Researcher: The target is the cullin neddylation domain-containing protein from Anisakis simplex.

Target sequence: MQNGKEQNRGRINLIGRLQLSTEPSHQAEHDDIIALRVFRIQEAIVKVMKVRKKCQSAQLQTELIELLKHMFQPSRKLIKEQIEWLIENRFIARDPSDFNTFLYVS

Starting nanobody, numbered sequentially along the chain: QVQLQESGGGLVQAGSSLRLACAATGSLFGIASMGWYRQAPGKQRGMVAIILHFGKTSYADSVKGRFTISRDNAKNTVYLQMNSLKPEDTATYYCHALKLDAGNPDNLYYSYWGQGTQVTVSS

Folding the sequences together gives this model.
């Protein structure tokens, strides 16, 4: 395999992008803000799950929205996408007895 | 726009240790995770270890307790300390970075791969 960039189309999407400023410095600042919000969602999921050890999907969604609302309004779709990525990569897991419940992986 | 360079591979005997390094250069803002994957001949590429931007780590079950991923932010370098190596660990090891592409409305992340470094563990 050659050293290079691999595009993962359709796996994870940002919430509905509106047309951005045409000036490069303003676009770069906006893109940085979006990236930081995604980072905060991912970090918040792991921190909440570390404390709770076990949490139902609906409860986790509600708690994340409440936790983050003072900074920005997180998308439920983006939260779900980050949860799925964290499960795939073994940071959290689904409860074998109830697929709507998540478990923290130490 | 991210370049990854692995180093530290080699031929060692079972029970030995190796430390892999992956130096990242280029446009590094937005890297959500870095990690190590490995592929032996005839096998699929599999996750070995991942480190998130805030430091949380994850490991494949086969390497837990033997391998440790770490990051040196000053050098933009991620390491894989591999202890108690087994012949089953023989593979090409690839560095991976997952970077946000906030300028692309259709995709949140891009994957970047290094060229790989060979690790061979003899019995």
């Amino acid at each position: 395999m050659q050293n290079g960039k691999e595009q993962n189309r359709g796996r994870i999407n940002l919430i509905g992008r509106l047309q951005l400023s045409t000036e490069p410095s303003h676009q770069a600042e906006h893109d940085d803000i979006i990236a930081l919000r995604v980072f905060r969602i991912q970090e918040a999921i792991v921190k909440v799950m570390k404390v709770r050890k076990k949490c139902q999907s609906a409860q986790l969604q509600t708690e994340l929205i409440e936790l983050l609302k003072h900074m920005f309004q997180p998308s439920r779709k983006l939260i779900k996408e980050q949860i799925e990525w964290l499960i795939e990569n073994r940071f959290i897991a689904r409860d074998p007895s109830d697929f709507n419940t998540f478990l923290y992986v130490s | 726009q991210v370049q990854l360079q692995e180093s530290g591979g080699g031929l060692v005997q079972a029970g030995s240790s190796l430390r892999l390094a992956c130096a990242a250069t280029g446009s590094l803002f937005g890297i959500a995770s870095m990690g190590w994957y490995r592929q032996a001949p005839g096998k699929q590429r599999g996750m070995v270890a991942i480190i998130l931007h805030f430091g949380k780590t994850s490991y494949a079950d086969s390497v837990k307790g033997r391998f440790t991923i770490s990051r040196d932010n000053a050098k933009n370098t991620v390491y894989l300390q591999m202890n108690s190596l087994k012949p089953e660990d023989t593979a090409t090891y690839y560095c991976h970075a997952l970077k946000l592409d906030a300028g692309n409305p259709d995709n949140l992340y891009y994957s970047y791969w290094g060229q790989g470094t060979q690790v061979t563990v003899s019995s």

Modeller: All structures and effects here come from comparing computed predictions, not from measurements.

Researcher: Would you rate A102P, in the nanobody's CDR3, as positive, negative or null for affinity?

Modeller: Negative, by prediction. A102 rests against the target's D31 and I34, and its backbone hydrogen-bonds to target R17. With proline, the nanobody adopts a different pose, and this residue meets target K50 and F91 instead. Proline restricts the backbone and lacks an amide hydrogen, which may disfavor the original loop shape. The starting design remains the parent sequence.

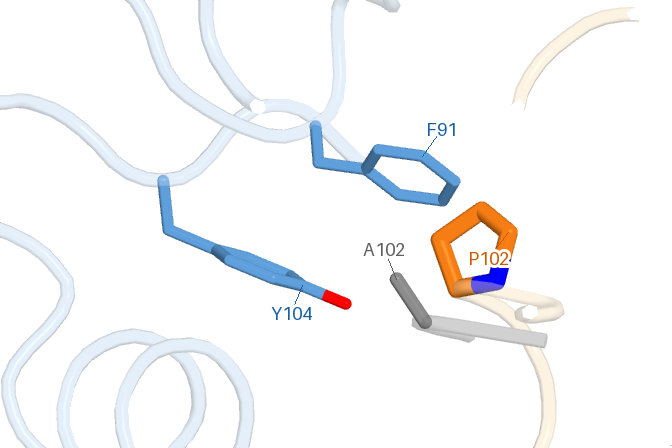
A102P near target F91 and Y104, with the old binder overlaid on the new pose (old side chain gray, new orange, target residues blue). Each close-up shows one of several predicted models, with close polar atoms joined by dashes; only those that persist from model to model count as bonds in the text.

Researcher: Does F54Y/K56T, in CDR2, make the nanobody bind better?

Modeller: No, predicted binding stays about the same. F54 lies against the target's Q42, E43 and V46, while K56 contacts target V46 and F91 and hydrogen-bonds to Y104. The variant sits differently, with Y54 contacting target E81 and bonding to its backbone, and T56 only grazing target I34. This looks like one arrangement traded for a comparable one, and the parent sequence stays.

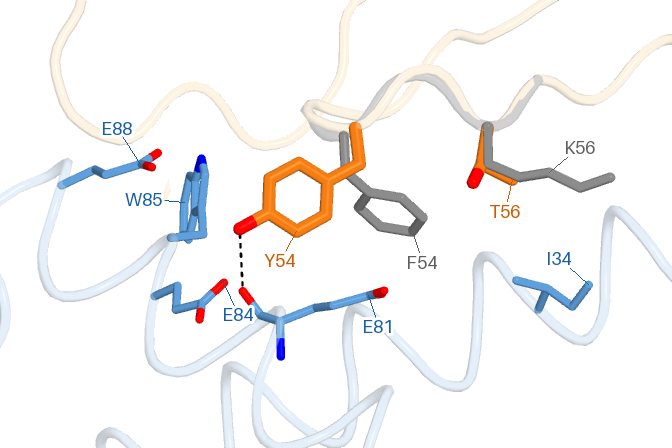
F54Y/K56T near target I34, E81 and W85, with the old binder overlaid on the new pose.

Researcher: Would G103Q, in CDR3, tighten or loosen the grip?

Modeller: Loosen it, in the model. Both glycine and glutamine merely brush the target's D31, so the contacts explain little. The pose shifts, and the loop may need backbone angles that glycine reaches more easily.

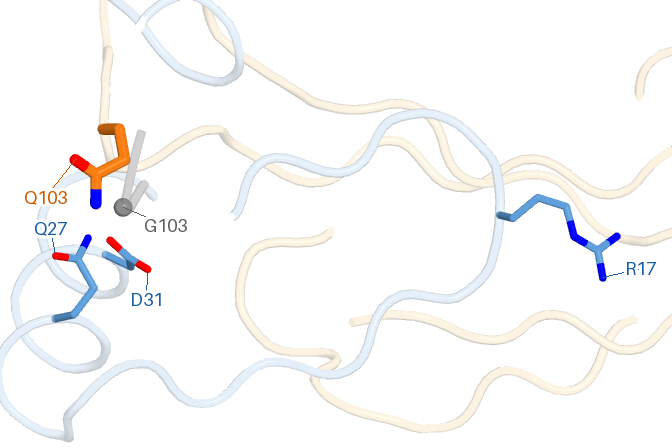
G103Q beside target R17, Q27 and D31.

Researcher: How would you rate L52F/T57I, in CDR2?

Modeller: Strongly negative, the prediction says. L52 nestles against the target's W85 and F91, whereas T57 hardly reaches F91. The variant cannot be placed on the target with confidence. A rigid ring may not fit where leucine does, though either substitution could be responsible.

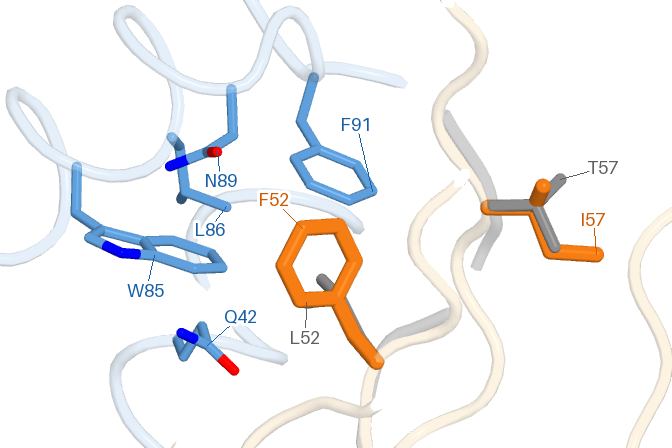
L52F/T57I near target W85, N89 and F91, with the variant overlaid on the earlier pose.

Researcher: Does L108M, in CDR3, improve binding?

Modeller: No, computed binding is about level. L108 lies against the target's hydrophobic I12, L14 and V38, while methionine makes only glancing contact with target L78 and E81. Since giving up that patch costs so little, it is probably not an anchor. The parent sequence keeps leucine.

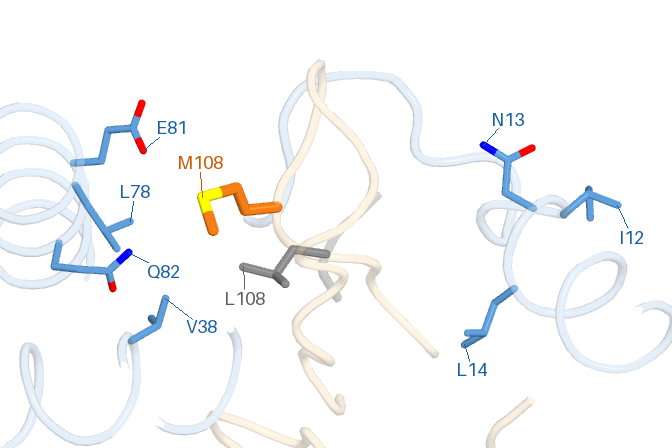
L108M with target I12, L14, V38, L78 and E81.

Researcher: Would K56D/S58N, in CDR2, tighten or loosen the hold?

Modeller: Tighten it, as modelled. K56 lies along the target's V46, F91 and Y104, whereas D56 forms a salt bridge with target K50. N58 preserves serine's contact with target F91 and its hydrogen bonds to the backbone of N89 and R90.

The pose shifts, bringing the nanobody's A32 and Y109 onto target W85. Its H53 now bonds to target Q42 instead of the F39 backbone, while its M47 leaves target R90 and its I50 leaves target N89. Putting a negative charge near a lysine is a plausible reason for the gain, but neither substitution is tested alone. This becomes the parent sequence.

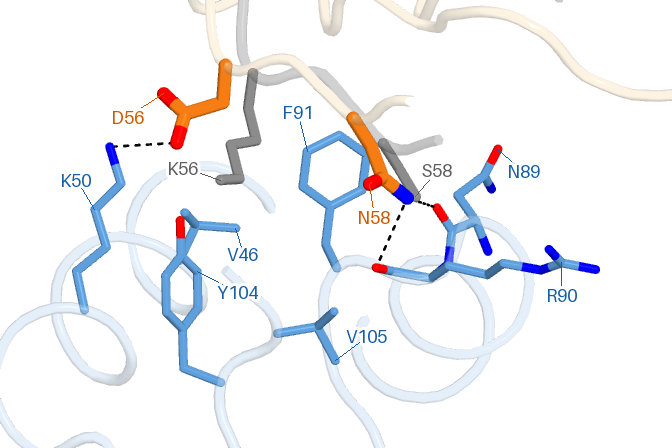
K56D/S58N with target K50, N89, R90, F91 and Y104.

Researcher: Is L98S, at the base of CDR3, positive, negative or null?

Modeller: Strongly positive for predicted affinity. L98 presses against the target's W85, which serine scarcely reaches. As the pose shifts, the nanobody's S33 settles against W85, its Y109 hydrogen-bonds to target Q82, and its framework R45 meets target M1. The leucine may have been propping the surfaces apart, so that removing bulk lets other residues close in. L98S joins the parent sequence.

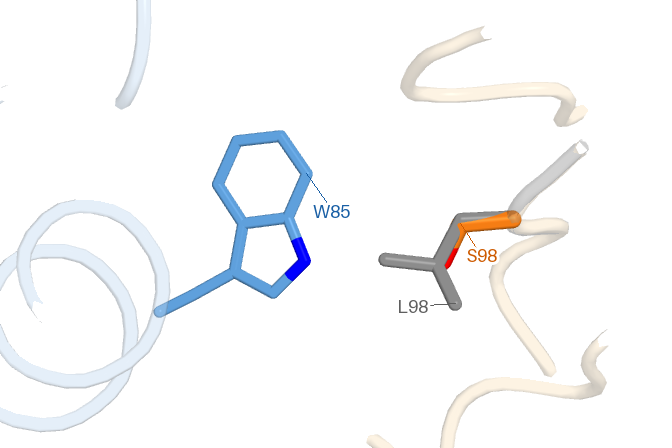
L98S beside target W85, with the old binder overlaid on the new pose.

Researcher: Does F54V/D101Y, spanning CDR2 and CDR3, make it bind better?

Modeller: No, it is predicted to bind worse. F54 covers the target's Q42, E43 and V46, but valine reaches only E43. Position 101 stays peripheral, skimming target R9 instead of Q7. In the shifted pose, the nanobody's D56 gains contacts with target V46, F91 and Y104, but its H53 loses the bond to target Q42. I suspect the missing ring, although the pair doesn't isolate it.

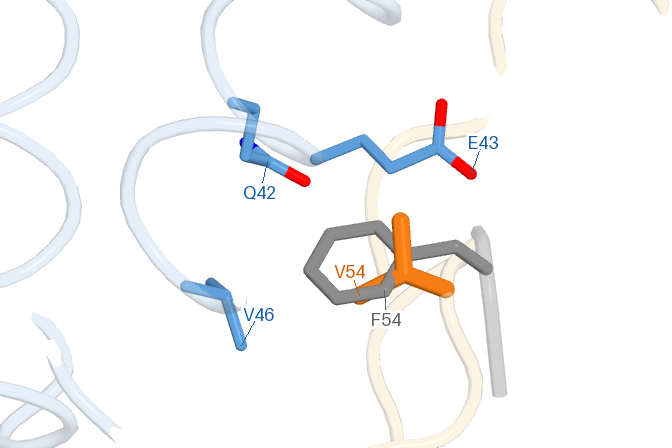
F54V with target Q42, E43 and V46.

Researcher: Would F54L on its own tighten or loosen the grip?

Modeller: Loosen it, according to the prediction. Leucine also retains only the target's E43. The nanobody's H53 loses its bond to target Q42, and its A32 leaves target F39. A new salt bridge from its D106 to target K77 does not compensate. Hydrophobicity alone seems insufficient here, and a broad aromatic face probably spans this helix better.

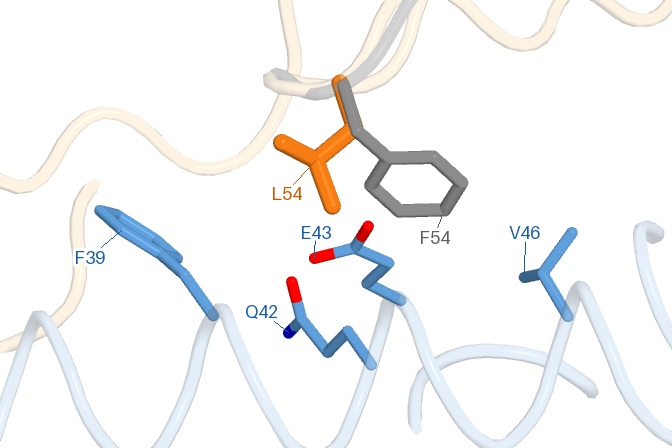
F54L with target F39, Q42, E43 and V46.

Researcher: What is your rating for L108I/S111D, in CDR3?

Modeller: Null, most likely, for computed affinity. In the current pose, neither leucine nor isoleucine at 108 holds a lasting contact. S111 makes a backbone hydrogen bond with the target's G4, which the aspartate variant lacks, and the nanobody's R45 and W113 let go of target M1. The target's N-terminal tail thus seems to contribute little. The parent sequence is unchanged.

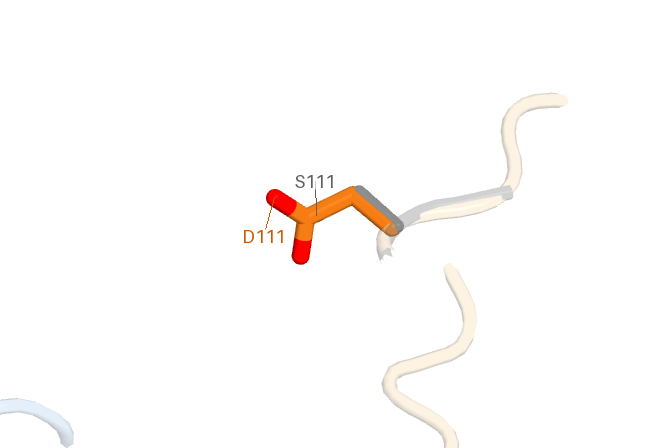
S111D, with the old binder overlaid on the new pose and no target residue close enough to draw.

Researcher: Does F29L/L100P, in CDR1 and CDR3, strengthen binding?

Modeller: No, modelled binding is far worse. F29 covers the target's D32, A35 and L36, while leucine keeps only D32. L100 sits against target A35, V38 and F39, while proline just grazes V38. The nanobody's A32 also loses target F39, and its S111 gains contacts with target E6 to little avail. Both substitutions uncover the same largely hydrophobic helix face, which likely explains the drop, though I can't apportion it.

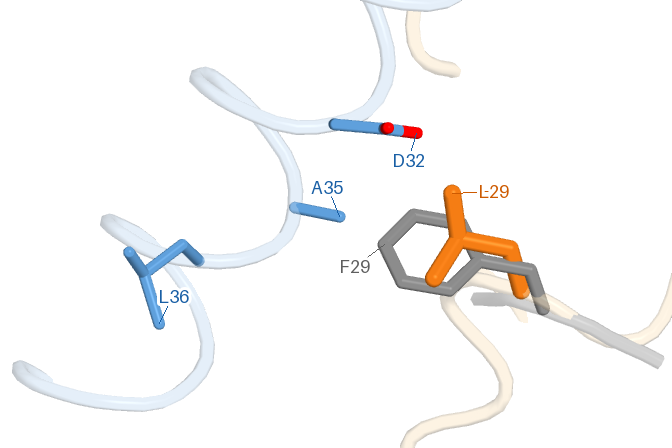
F29L with target D32, A35 and L36.

Researcher: Tighter or looser with D101F/Y110I, in CDR3?

Modeller: Neither, going by the prediction. D101 only skims the target's Q7, whereas Y110 lies along target G4, K5 and E6 and bonds to the K5 backbone. Neither replacement finds a stable partner. The shifted pose also separates the nanobody's S33, R45 and A102 from target W85, M1 and D31, respectively. Those contacts appear dispensable here, but the variant offers no gain and is not carried forward.

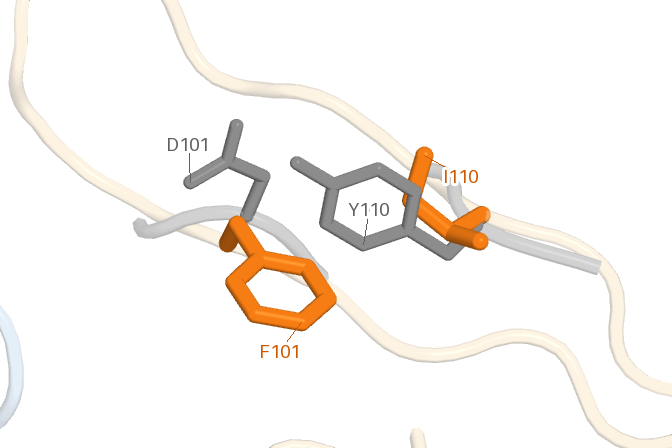
D101F/Y110I, with the old binder overlaid on the new pose and no target residue near enough to draw.

Researcher: Rate S33G/L52R, in CDR1 and CDR2, for affinity.

Modeller: Strongly negative, as computed. S33 touches the target's W85, and L52 contacts both W85 and F91. The variant has no reliably predicted placement. Arginine would push a long, charged side chain into an aromatic patch, and glycine could loosen CDR1. Both variants that replace L52 lose a dependable pose, which suggests that leucine fits closely, though each carries another substitution.

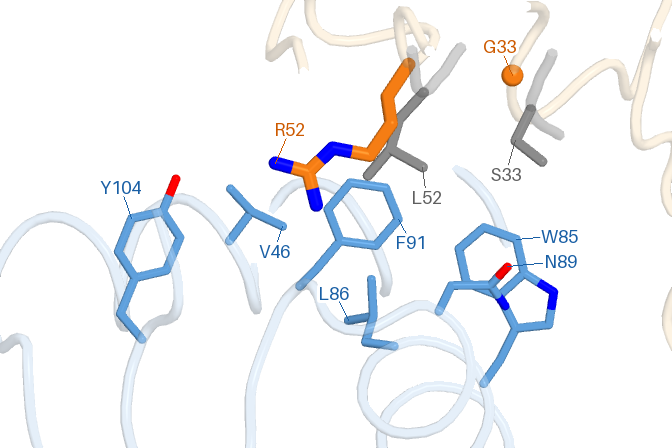
S33G/L52R with target W85, L86, N89 and F91.

Researcher: Does A32I, in CDR1, give better binding?

Modeller: No, predicted binding falls. A32 tucks against the target's F39 and W85, whereas isoleucine touches F39 and Q42 and loses W85. The pose shifts, breaking the bond from the nanobody's Y109 to target Q42 and its framework contacts with target M1. Its L52, H53 and L108 pick up contacts, but evidently not enough. The branched side chain probably crowds a space suited to alanine.

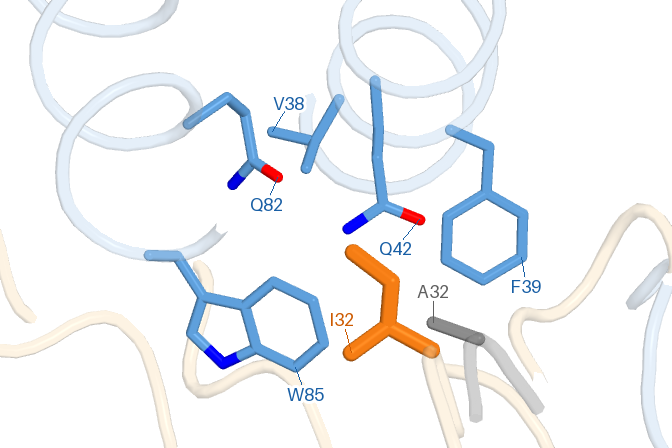
A32I with target F39, Q42 and W85.

Researcher: Would N58M/S111E, in CDR2 and CDR3, tighten or loosen the hold?

Modeller: Likely neither, in the model. N58 touches the target's F91 and hydrogen-bonds to the R90 backbone. Methionine gives up that bond but lies against target R90, F91 and V105, perhaps an even exchange. E111 loses serine's backbone bond to target G4 and only brushes the tail. The parent sequence stands.

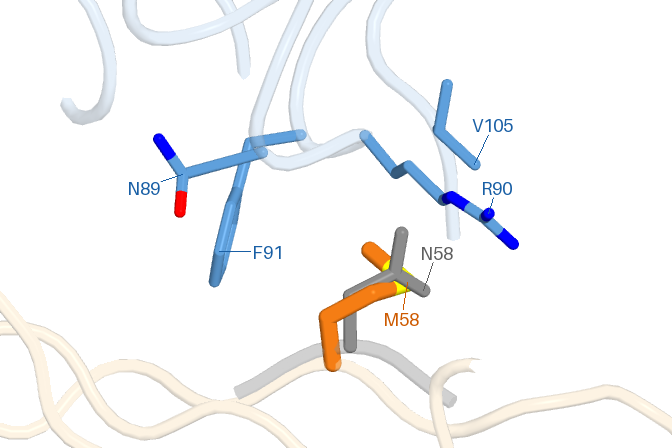
N58M with target N89, R90, F91 and V105.

Researcher: Positive, negative or null for F54V/G103R, in CDR2 and CDR3?

Modeller: Negative for predicted affinity. Arginine forms a salt bridge with the target's D31, which glycine hardly touches. However, valine again keeps only target E43, and as the pose shifts, the nanobody's A32, R45 and H53 lose target F39, M1 and Q42, respectively. The result fits the other aliphatic replacements of F54, but losing the glycine may also hurt, as G103Q suggests.

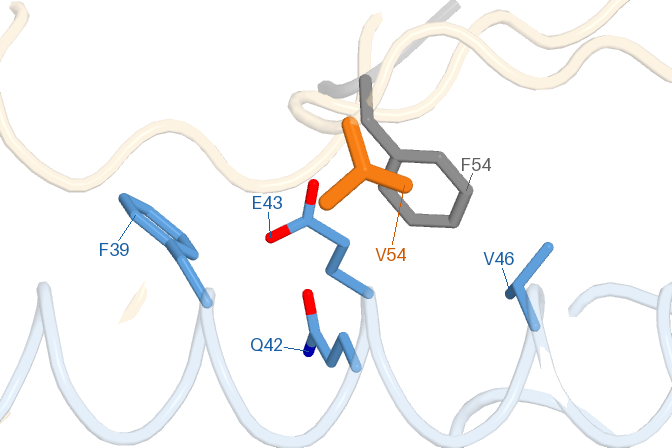
F54V with target F39, Q42, E43 and V46.

Researcher: Does Y110R, in CDR3, make the nanobody bind better?

Modeller: No, expected binding stays about the same. Tyrosine's contacts with the target's G4, K5 and E6 disappear, and arginine finds no lasting replacement. The pose shifts, and the nanobody's R45 and W113 release target M1. This again suggests that holding the tail matters little, and the substitution is not kept.

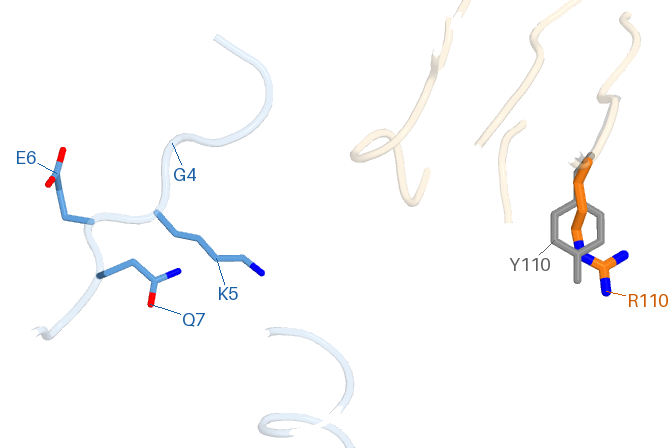
Y110R with target G4, K5, E6 and Q7.

Researcher: Which design comes out best overall?

Modeller: The one carrying K56D/S58N/L98S. Its predicted binding is far better than that of the starting nanobody, and its interface is modelled with confidence.

Final sequence: QVQLQESGGGLVQAGSSLRLACAATGSLFGIASMGWYRQAPGKQRGMVAIILHFGDTNYADSVKGRFTISRDNAKNTVYLQMNSLKPEDTATYYCHASKLDAGNPDNLYYSYWGQGTQVTVSS

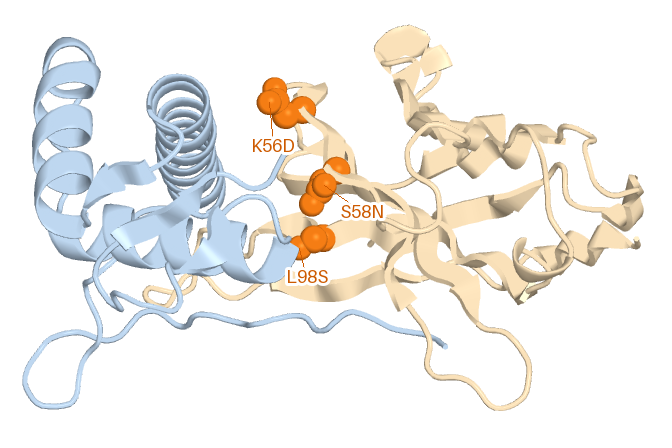
The final complex, with the target pale blue, the binder pale orange and the side chains that differ from the start as orange spheres.

Researcher: What does this target want from a binder?

Modeller: The predictions favor close coverage of two surfaces. On the target helix running from D32 to V46, they favor large hydrophobic side chains at nanobody positions F29 and L100, and an aromatic ring at 54. Around the target's W85 and F91, they favor the nanobody's leucine at 52 and small residues at 32 and 98, apparently leaving room for its S33 and Y109 to meet W85. At the edge, aspartate at 56 complements target K50, while position 58 seems to accept either hydrogen bonding or hydrophobic contact near target R90 and F91.

They disfavor extra bulk beside target W85, aliphatic residues at nanobody position 54, proline at 102 and replacement of glycine 103. On evidence from paired substitutions, they also argue against proline at 100 and a ring or charge at 52. Nanobody positions 108, 110 and 111 tolerate the changes tried, and contacts with the target's N-terminal tail appear to add little.